A nanobody (VHH) against a nuclear transport factor 2 family protein from Microbacteriaceae

The target is a nuclear transport factor 2 family protein from Microbacteriaceae, and the sequence used here may be only one domain of it. Proteins of this family share a small, cone-like fold that turns up in many enzymes and binding proteins.

Target sequence: MSNVDIVRAHYDASARGDLPGMVADFAPDIVWTECAGFPTAGTYIGPDAVIDGVFGPTAAEWDGFGVAIDQLVVDGDTVVGVGRYTATHRGTGKALDARTVHVWTVRDGRIAAFEQVADSRIAALAATP

The binder is a nanobody of 118 residues, numbered here simply in order along the chain.

Starting nanobody: EVQLQESGGGLVQAGGSLRLSCAASGSIAGYPFAGWYRQAPGKQREVVAVISRKGTAIYVDSVKGRFTISRDNAKNTVYLQMNSLKPEDTAVYYCNVKRSFGPSDAEWGKGTLVTVSS

Predicted structure:
């Protein structure tokens, strides 16, 4: 299974709400970084921390949270996904539509790291009454 | 290896509520995931809700705001509270637990039927 296939499998699992599938290929010591300005901003170590600090809170805060990836670019261990986030904020009712870039590191057939870069001002405005 | 037994299914009118229980024969505290899935006639089994061992829950969009999954690790039980039921929620509901984050190793219950009439 190629590095891009591993990342694509994560996105496919996310699209169908398959939480076990989303983390199936995570390294035990995965380093997951959410960009400054997102509600989940910070660095999370290991699959449990990502589930409890990122995936859960995101689903609770945003209705219909979706990631649409337009392009995947591969260079060795690095897979870059370029796309958009879409959602409705549950507290404000405002729409999120923000450009995002995901930087994945895949080593030994497992996802070792993730870094989100996104238009966090758009997300902050959607979350503000 | 734990064995799972669902209960609480039945016939209910649209708009009604049901609470499903999934009792495990042994400890579920070490399982990374517990979940509820459903299978309508002629369709594939689909995820409804998944909960981590620390209580973080994720739902498919069609049930968000209406269903609540919970797990009681001390009682080795997983619950699904279903409110504002719709005819589209009619299905056999299955619970499971997964043993690890790696290659899939899930234990499944036998299922409980939920029928929602108009």
């Amino acid at each position: 299974m190629s590095n891009v296939d591993i990342v694509r499998a994560h996105y496919d699992a996310s699209a169908r709400g398959d939480l076990p599938g989303m983390v199936a290929d995570f390294a035990p010591d995965i380093v997951w970084t959410e960009c400054a300005g997102f509600p989940t901003a910070g660095t999370y170590i290991g699959p449990d921390a990502v589930i409890d600090g990122v995936f859960g809170p995101t689903a609770a805060e945003w209705d219909g949270f979706g990631v649409a990836i337009d392009q995947l670019v591969v260079d060795g261990d690095t897979v870059v996904g370029v796309g958009r986030y879409t959602a409705t904020h549950r507290g404000t009712g405002k729409a999120l539509d923000a450009r995002t870039v995901h930087v994945w590191t895949v080593r030994d057939g497992r996802i070792a790291a993730f870094e989100q870069v996104a238009d966090s001002r758009i997300a902050a405005l959607a979350a503000t009454p | 290896e734990v064995q799972l037994q669902e209960s609480g299914g039945g016939l209910v009118q649209a708009g009604g509520s049901l609470r499903l229980s999934c009792a495990a024969s042994g400890s579920i505290a070490g399982y990374p995931f517990a979940g509820w899935y459903r299978q309508a006639p002629g369709k594939q089994r689909e995820v409804v809700a998944v909960i981590s061992r620390k209580g973080t829950a994720i739902y498919v969009d069609s049930v968000k705001g209406r269903f609540t999954i919970s797990r009681d690790n001390a009682k080795n039980t997983v619950y699904l509270q279903m409110n504002s039921l719709k005819p589209e929620d009619t299905a056999v509901y299955y619970c499971n637990v997964k043993r690890s984050f790696g290659p899939s190793d899930a234990e499944w219950g036998k299922g409980t039927l939920v029928t929602v009439s108009s």

The structures and the outcome of every round below are computed, not measured: they are model predictions, not experimental findings.

The site lies mostly on target helices. It has a greasy part, with Leu19, Pro20, Val23, Ala24, Pro47, Ile51 and Phe55, and an acidic part, with Asp48 and Asp52. Arg16 and Gly56 are also helical, while Gly17, Asp18 and Arg90 sit in loops.

In the starting model, the nanobody's Phe33 (CDR1) lies against the target's Leu19, Pro20, Val23 and Ile51. From CDR2, Val50 covers Leu19 and Pro20, Ile58 covers Leu19, Phe55 and Gly56, Ser52 and Thr56 hydrogen-bond to Asp52, and Arg53 forms a salt bridge with Asp48. From CDR3, Phe101 rests on Val23, Pro47 and Asp48, and Lys98 on Pro20. Framework Val47 meets Gly17. Each round tries one or two edits on the running best, which at first is this design.

The first round changes serine 52 to lysine, in CDR2, where the serine hydrogen-bonds to the target's Asp52. The variant ranks far lower than the running best, which stays in place. The model finds no reliable placement for it. Lysine's positive charge might seem welcome near Asp52, but its bulk probably suits this spot poorly.

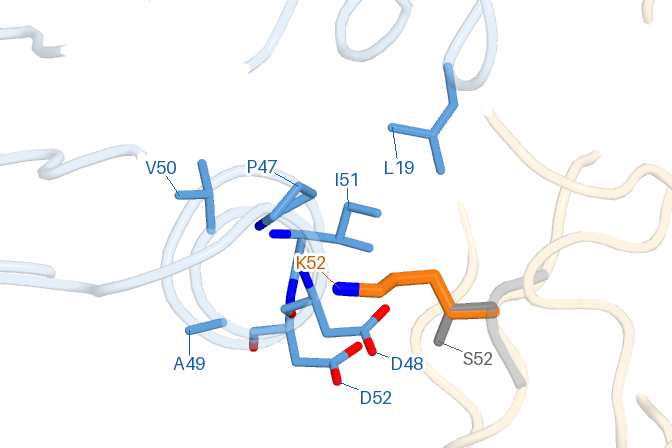
Serine 52 to lysine, laid onto the earlier design's pose, with the old side chain gray, the new one orange and target residues, including Asp48, Ile51 and Asp52, blue. In every panel, a dashed line is a polar contact in that particular model; the description keeps to bonds found in a majority of the models.

The next round pairs threonine 56 to arginine with phenylalanine 101 to tryptophan. Thr56 touches the target's Ile51 and hydrogen-bonds to Asp52; Phe101 covers Val23, Pro47 and Asp48. Together the edits are expected to reduce affinity strongly, and they are dropped. No trustworthy pose emerges, perhaps because both new side chains are larger than the ones they replace. The pair does not show which edit matters more.

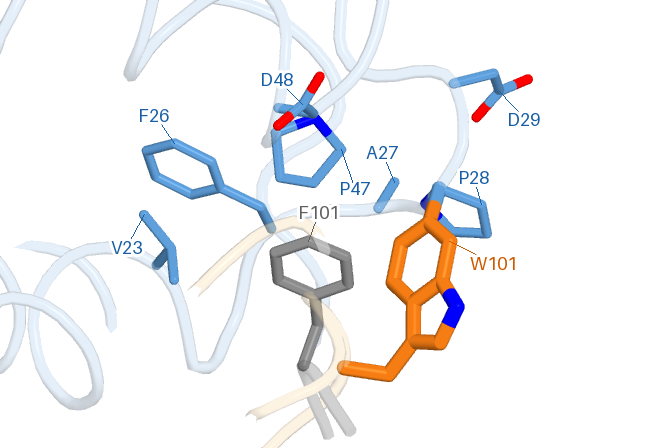
Phenylalanine 101 to tryptophan, with target residues including Val23, Pro47 and Asp48.

Proline 103 to leucine is a single edit in CDR3, at a residue with no lasting contact to the target. It ranks far below the running best and is not carried forward. The model again fails to settle on a pose, and since the proline touched nothing steadily, the contacts do not explain the drop.

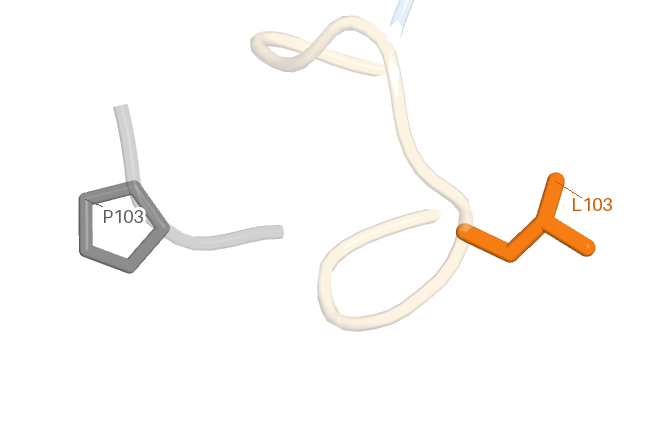
Proline 103 to leucine, laid onto the earlier design's pose, with no target residue close enough to be drawn.

Arginine 99 to lysine, also in CDR3, keeps the positive charge at a residue that makes no steady contact with the target. This edit is expected to enhance affinity by a large margin, and the variant becomes the running best. Lys99 does not make a steady contact either, and some of the modelled contacts of Thr56 and Ile58 are even lost. The contacts therefore offer no reason for the gain.

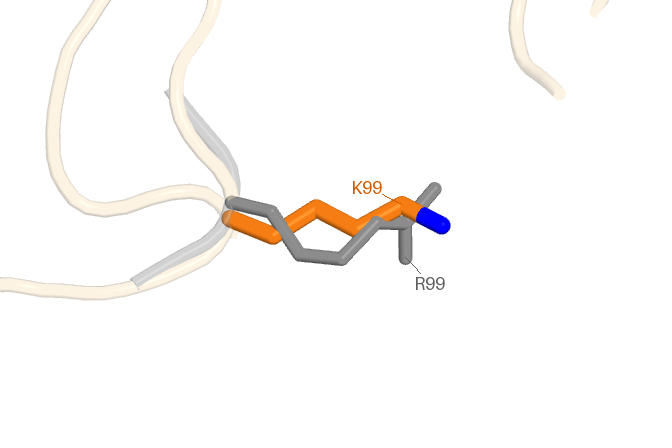
Arginine 99 to lysine, with no target residue close enough to be drawn.

Now phenylalanine 33 becomes leucine and alanine 106 becomes glycine. Phe33 lies on the target's Leu19, Pro20, Val23 and Ile51, while Ala106 has no steady contact. The pair ranks higher, and both edits are carried forward. Leu33 only grazes Leu19, Pro20 and Ile51, but elsewhere Val47 reaches Asp18, Thr56 rests on Asp52 and Ile58 regains Phe55. A smaller side chain at 33 may let its neighbors sit closer, though the share of each edit is unknown.

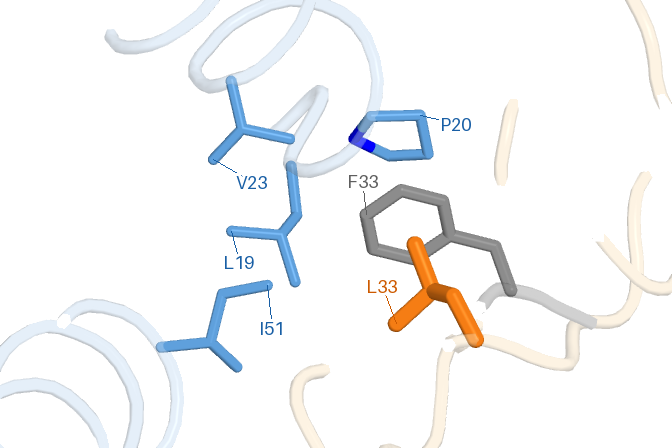
Phenylalanine 33 to leucine, with the target's Leu19, Pro20, Val23 and Ile51.

Threonine 56 to leucine comes next, together with phenylalanine 101 to aspartate. In the running best, Thr56 hydrogen-bonds to the target's Asp52 and Phe101 covers Val23, Pro47, Asp48 and Ile51. Predicted affinity falls sharply, so the running best is unchanged. The complex has no dependable pose. A likely problem is the new negative charge, placed among greasy residues and near the target's own Asp48.

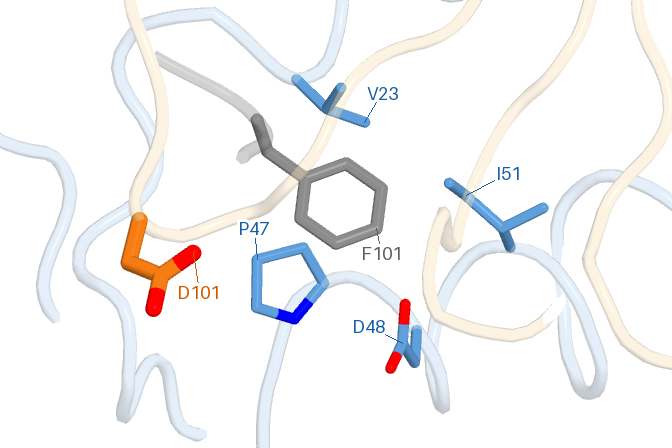
Phenylalanine 101 to aspartate, laid onto the earlier design's pose, with the target's Val23, Pro47, Asp48 and Ile51.

Another round edits CDR3 twice: phenylalanine 101 to methionine and proline 103 to phenylalanine. Phe101 has the contacts just described, and Pro103 brushes the target's Ala24. The variant ranks far lower and is set aside. Met101 still covers Val23, Pro47 and Ile51 but no longer Asp48, and Phe103 finds no steady partner. Methionine is greasy but not aromatic, which may be part of the loss.

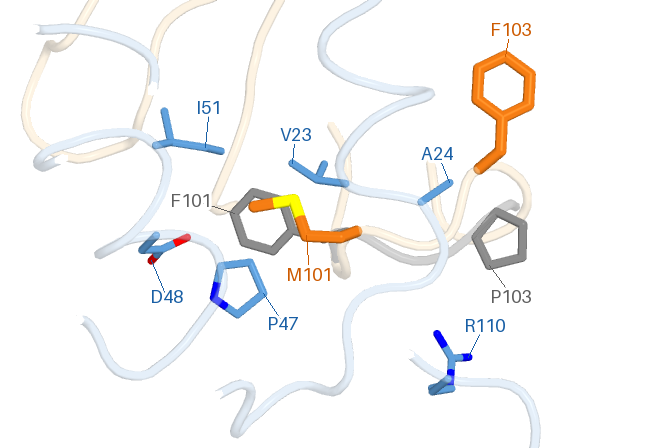
Phenylalanine 101 to methionine and proline 103 to phenylalanine, with target residues including Val23, Ala24, Pro47 and Asp48.

Serine 52 to alanine and arginine 53 to glutamine both alter polar contacts in CDR2: the hydrogen bond from Ser52 to the target's Asp52 and the salt bridge from Arg53 to Asp48. A large loss of affinity is predicted, and neither edit is kept. The model gives no reliable pose. Alanine cannot form the side-chain hydrogen bond and glutamine carries no charge, so the acidic part of the site probably goes poorly answered.

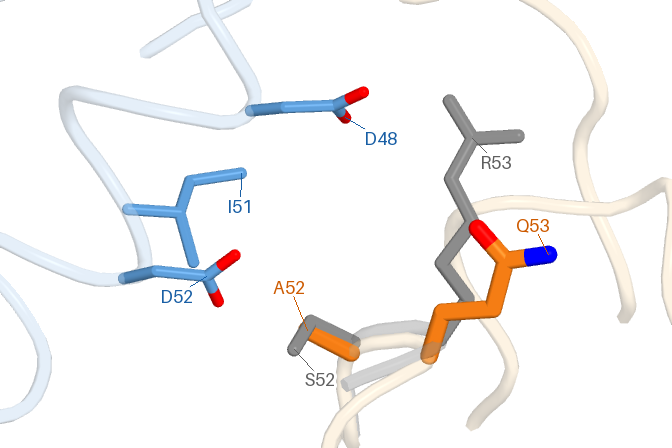
Serine 52 to alanine and arginine 53 to glutamine, laid onto the earlier design's pose, with the target's Asp48, Ile51 and Asp52.

Phenylalanine 101 to asparagine tests that position alone, replacing the ring that covers the target's Val23, Pro47, Asp48 and Ile51. It ranks far below the running best, which stands. The pose shifts: Asn101 makes only light contact with Val23, Ala24, Asp25, Phe26 and Pro47, while Pro32 and Leu33 move onto Asp48. A small polar side chain is likely a poor substitute for an aromatic ring on this greasy surface.

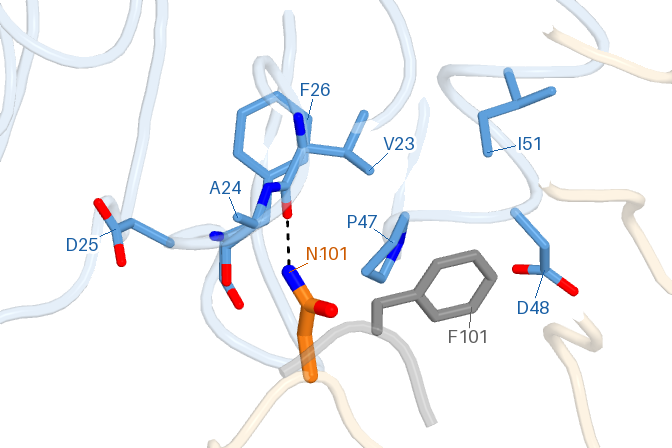
Phenylalanine 101 to asparagine, with target residues including Val23, Phe26, Pro47 and Asp48.

Valine 50 to arginine is another single edit, in CDR2, where the valine covers the target's Leu19 and Pro20. The edit is expected to reduce affinity greatly and goes no further. No credible pose is found. A long, charged side chain probably fits badly where a compact, greasy one met greasy residues.

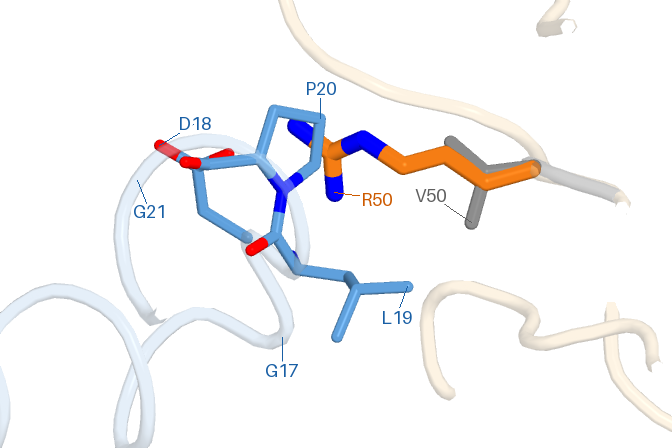
Valine 50 to arginine, laid onto the earlier design's pose, with target residues including Gly17, Asp18, Leu19 and Pro20.

Lysine 98 to glutamine and lysine 99 to arginine are tried together. Lys98 rests on the target's Pro20; Lys99 has no steady contact. The result ranks far lower, and the running best holds. Neither new residue makes a steady contact, and Phe101 loses its hold on Asp48. The second edit reverses the earlier arginine-to-lysine change, so it may well be the costly one, but this pair cannot settle that.

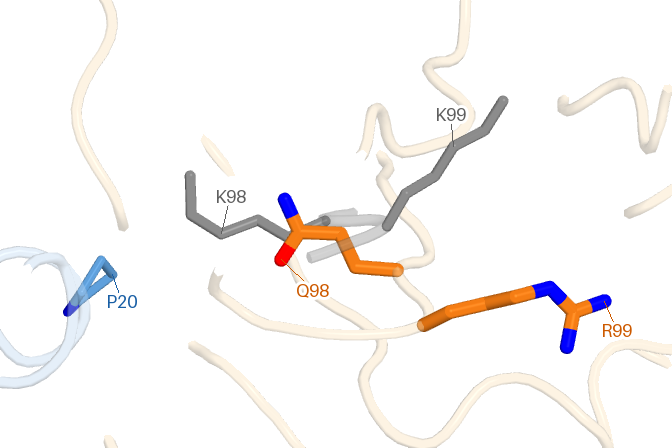
Lysine 98 to glutamine and lysine 99 to arginine, with the target's Pro20.

Threonine 56 to leucine returns, this time beside glycine 102 to glutamate. Thr56 hydrogen-bonds to the target's Asp52, and Gly102 brushes Ala24. Predicted affinity drops by a wide margin, and the pair is dropped. The model is not confident of any pose. Leucine cannot replace the threonine's hydrogen bond, which may account for some of the loss.

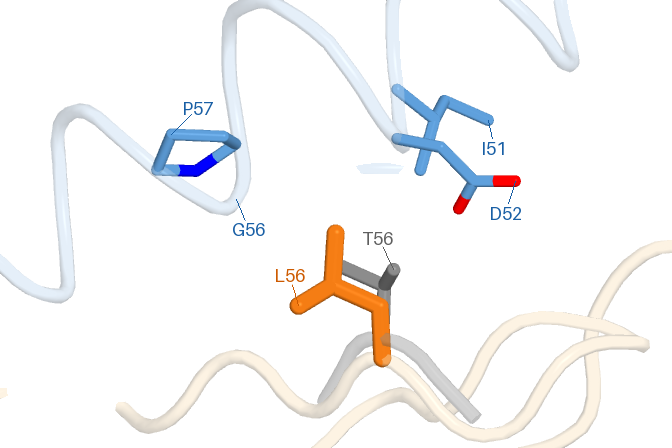
Threonine 56 to leucine, with target residues Ile51, Asp52, Gly56 and Pro57.

The following round joins serine 52 to lysine with proline 103 to tyrosine. Ser52 hydrogen-bonds to the target's Asp52, and Pro103 makes slight contact with Ala24. Far lower in rank, the variant leaves the running best as it was. No firm pose appears. Lysine 52 alone had already fared this badly on the starting design, so tyrosine 103 cannot be judged separately.

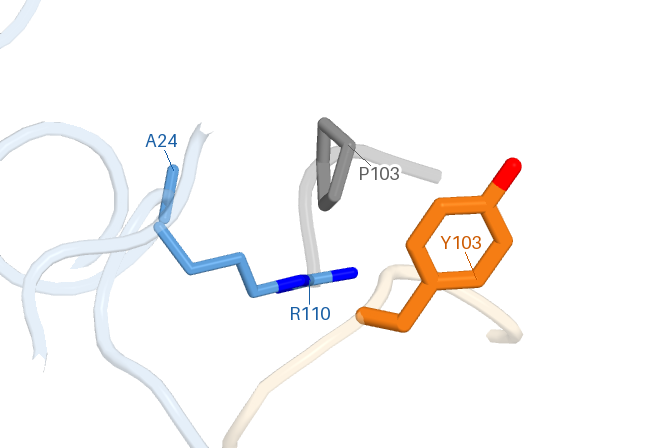
Proline 103 to tyrosine, laid onto the earlier design's pose, with the target's Ala24 and Arg110.

Lysine 98 to glutamine is tried again, now with glycine 102 to serine. Lys98 rests on the target's Pro20, and Gly102 lightly meets Ala24. This combination ranks higher and becomes the running best. Gln98 touches Pro20 only lightly and Ser102 has no steady contact, so the contacts do not explain the gain. It does suggest that glutamine 98 is tolerable when lysine 99 is left alone.

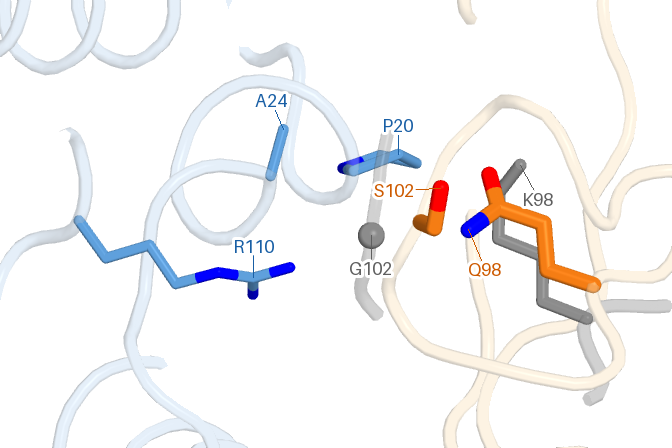
Lysine 98 to glutamine and glycine 102 to serine, with the target's Pro20, Ala24 and Arg110.

Threonine 56 to isoleucine is paired with phenylalanine 101 to methionine. Thr56 touches the target's Ile51 and Asp52 and hydrogen-bonds to the latter; Phe101 covers Val23, Pro47, Asp48 and Ile51. The edits are expected to reduce affinity strongly, and neither is carried forward. The modelled pose is unreliable. Isoleucine, being nonpolar, cannot keep the hydrogen bond to Asp52, which may be part of the loss.

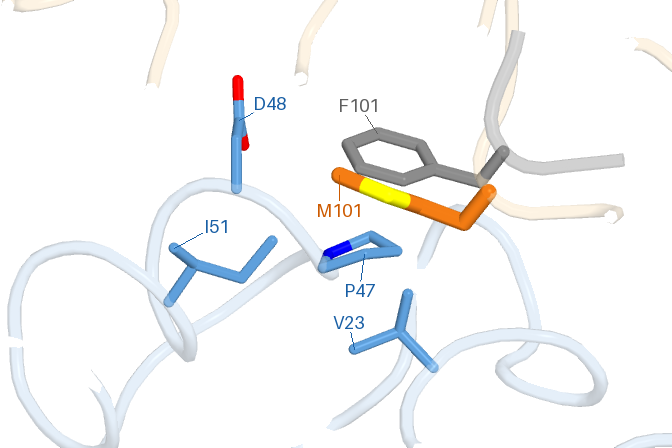
Phenylalanine 101 to methionine, with the target's Val23, Pro47, Asp48 and Ile51.

Proline 32 to glutamate, in CDR1, is combined with threonine 56 to valine. Pro32 brushes the target's Asp48, and Thr56 has the contacts just described. The variant ranks far lower and is discarded. The pose shifts, Glu32 has no steady contact, Val56 sits on Asp52 and Gly56 without a hydrogen bond, and Arg53 loses its salt bridge. A negative charge brought near Asp48 is a plausible cause.

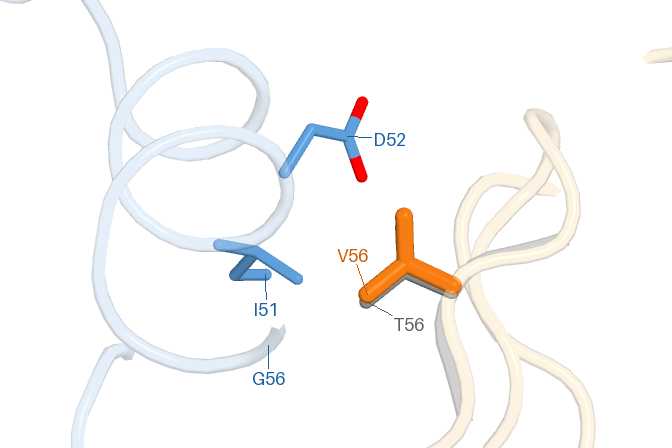
Threonine 56 to valine, with the target's Ile51, Asp52 and Gly56.

Lysine 54 to arginine and threonine 56 to lysine alter two CDR2 residues that both touch the target's Asp52. A severe loss is predicted, and the running best remains. The model reaches no dependable pose. Extra positive charge beside an aspartate does not help here, perhaps because lysine 56 is too large for the threonine's place.

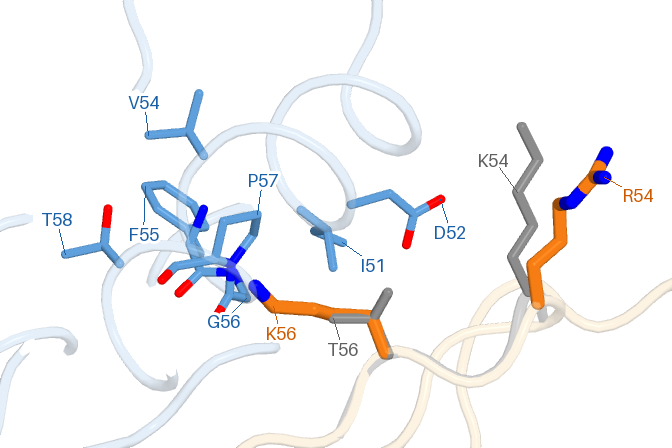
Lysine 54 to arginine and threonine 56 to lysine, laid onto the earlier design's pose, with target residues including Ile51, Asp52, Phe55 and Gly56.

Leucine 33 to phenylalanine restores the original CDR1 residue, alongside serine 52 to threonine. Leu33 rests on the target's Pro20, and Ser52 hydrogen-bonds to Asp52. The pair ranks lower, though not by the widest margins seen, and is not kept. Phe33 regains Leu19, Pro20, Val23 and Ile51, and Lys54 gains a salt bridge with Asp52, but Thr52 only grazes its surroundings and makes no hydrogen bond. That lost bond may outweigh the wider greasy contact.

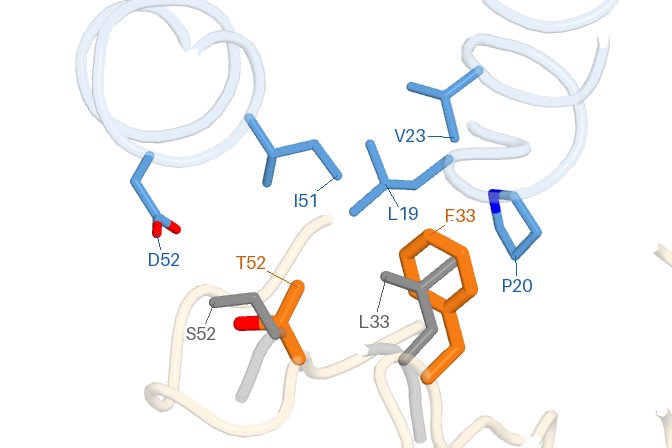
Leucine 33 to phenylalanine and serine 52 to threonine, with the target's Leu19, Pro20, Val23, Ile51 and Asp52.

The best design overall is therefore the one with leucine 33, glutamine 98, lysine 99, serine 102 and glycine 106. It ranks far above the start, and its modelled interface is confident.

Final nanobody: EVQLQESGGGLVQAGGSLRLSCAASGSIAGYPLAGWYRQAPGKQREVVAVISRKGTAIYVDSVKGRFTISRDNAKNTVYLQMNSLKPEDTAVYYCNVQKSFSPSDGEWGKGTLVTVSS

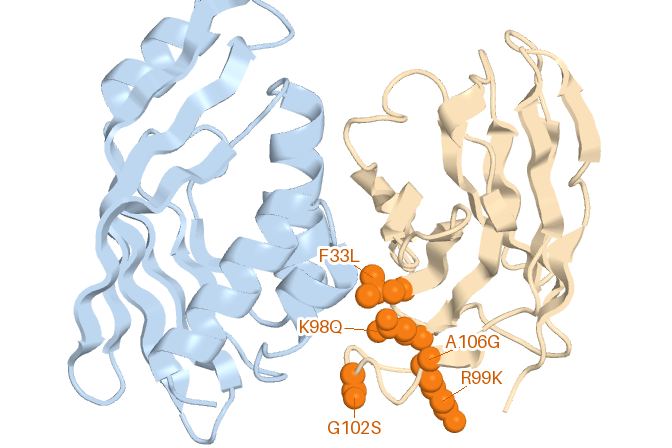
The whole final complex, with the target pale blue, the nanobody pale orange and the side chains that differ from the start shown as orange spheres.

For this target, the predictions favor a nanobody that pairs greasy contacts with small polar ones. Position 101 wants phenylalanine against the target's Val23, Pro47, Asp48 and Ile51: asparagine ranks far lower alone, as do tryptophan, methionine and aspartate in pairs. Position 50 wants a compact, greasy residue against Leu19 and Pro20, not arginine.

Facing Asp52, serine at 52 and threonine at 56 are favored. Lysine 52 ranks far lower even alone, and every other replacement at these two positions fares worse, though always alongside another edit. Arginine 53 appears useful for its salt bridge with Asp48, but its only test was also paired. Adding positive charge just because an aspartate is near is not a safe rule here, and adding negative charge near Asp48 looks unwise.

Away from the main contacts, lysine is strongly favored over arginine at 99, and proline at 103 over leucine, for reasons the contacts do not show. Leucine 33 with glycine 106, and glutamine 98 with serine 102, are favored as pairs, so their separate effects remain open. Valine 47 and isoleucine 58 also touch the target but were never varied, so the sensible course is to leave them alone until they are tested.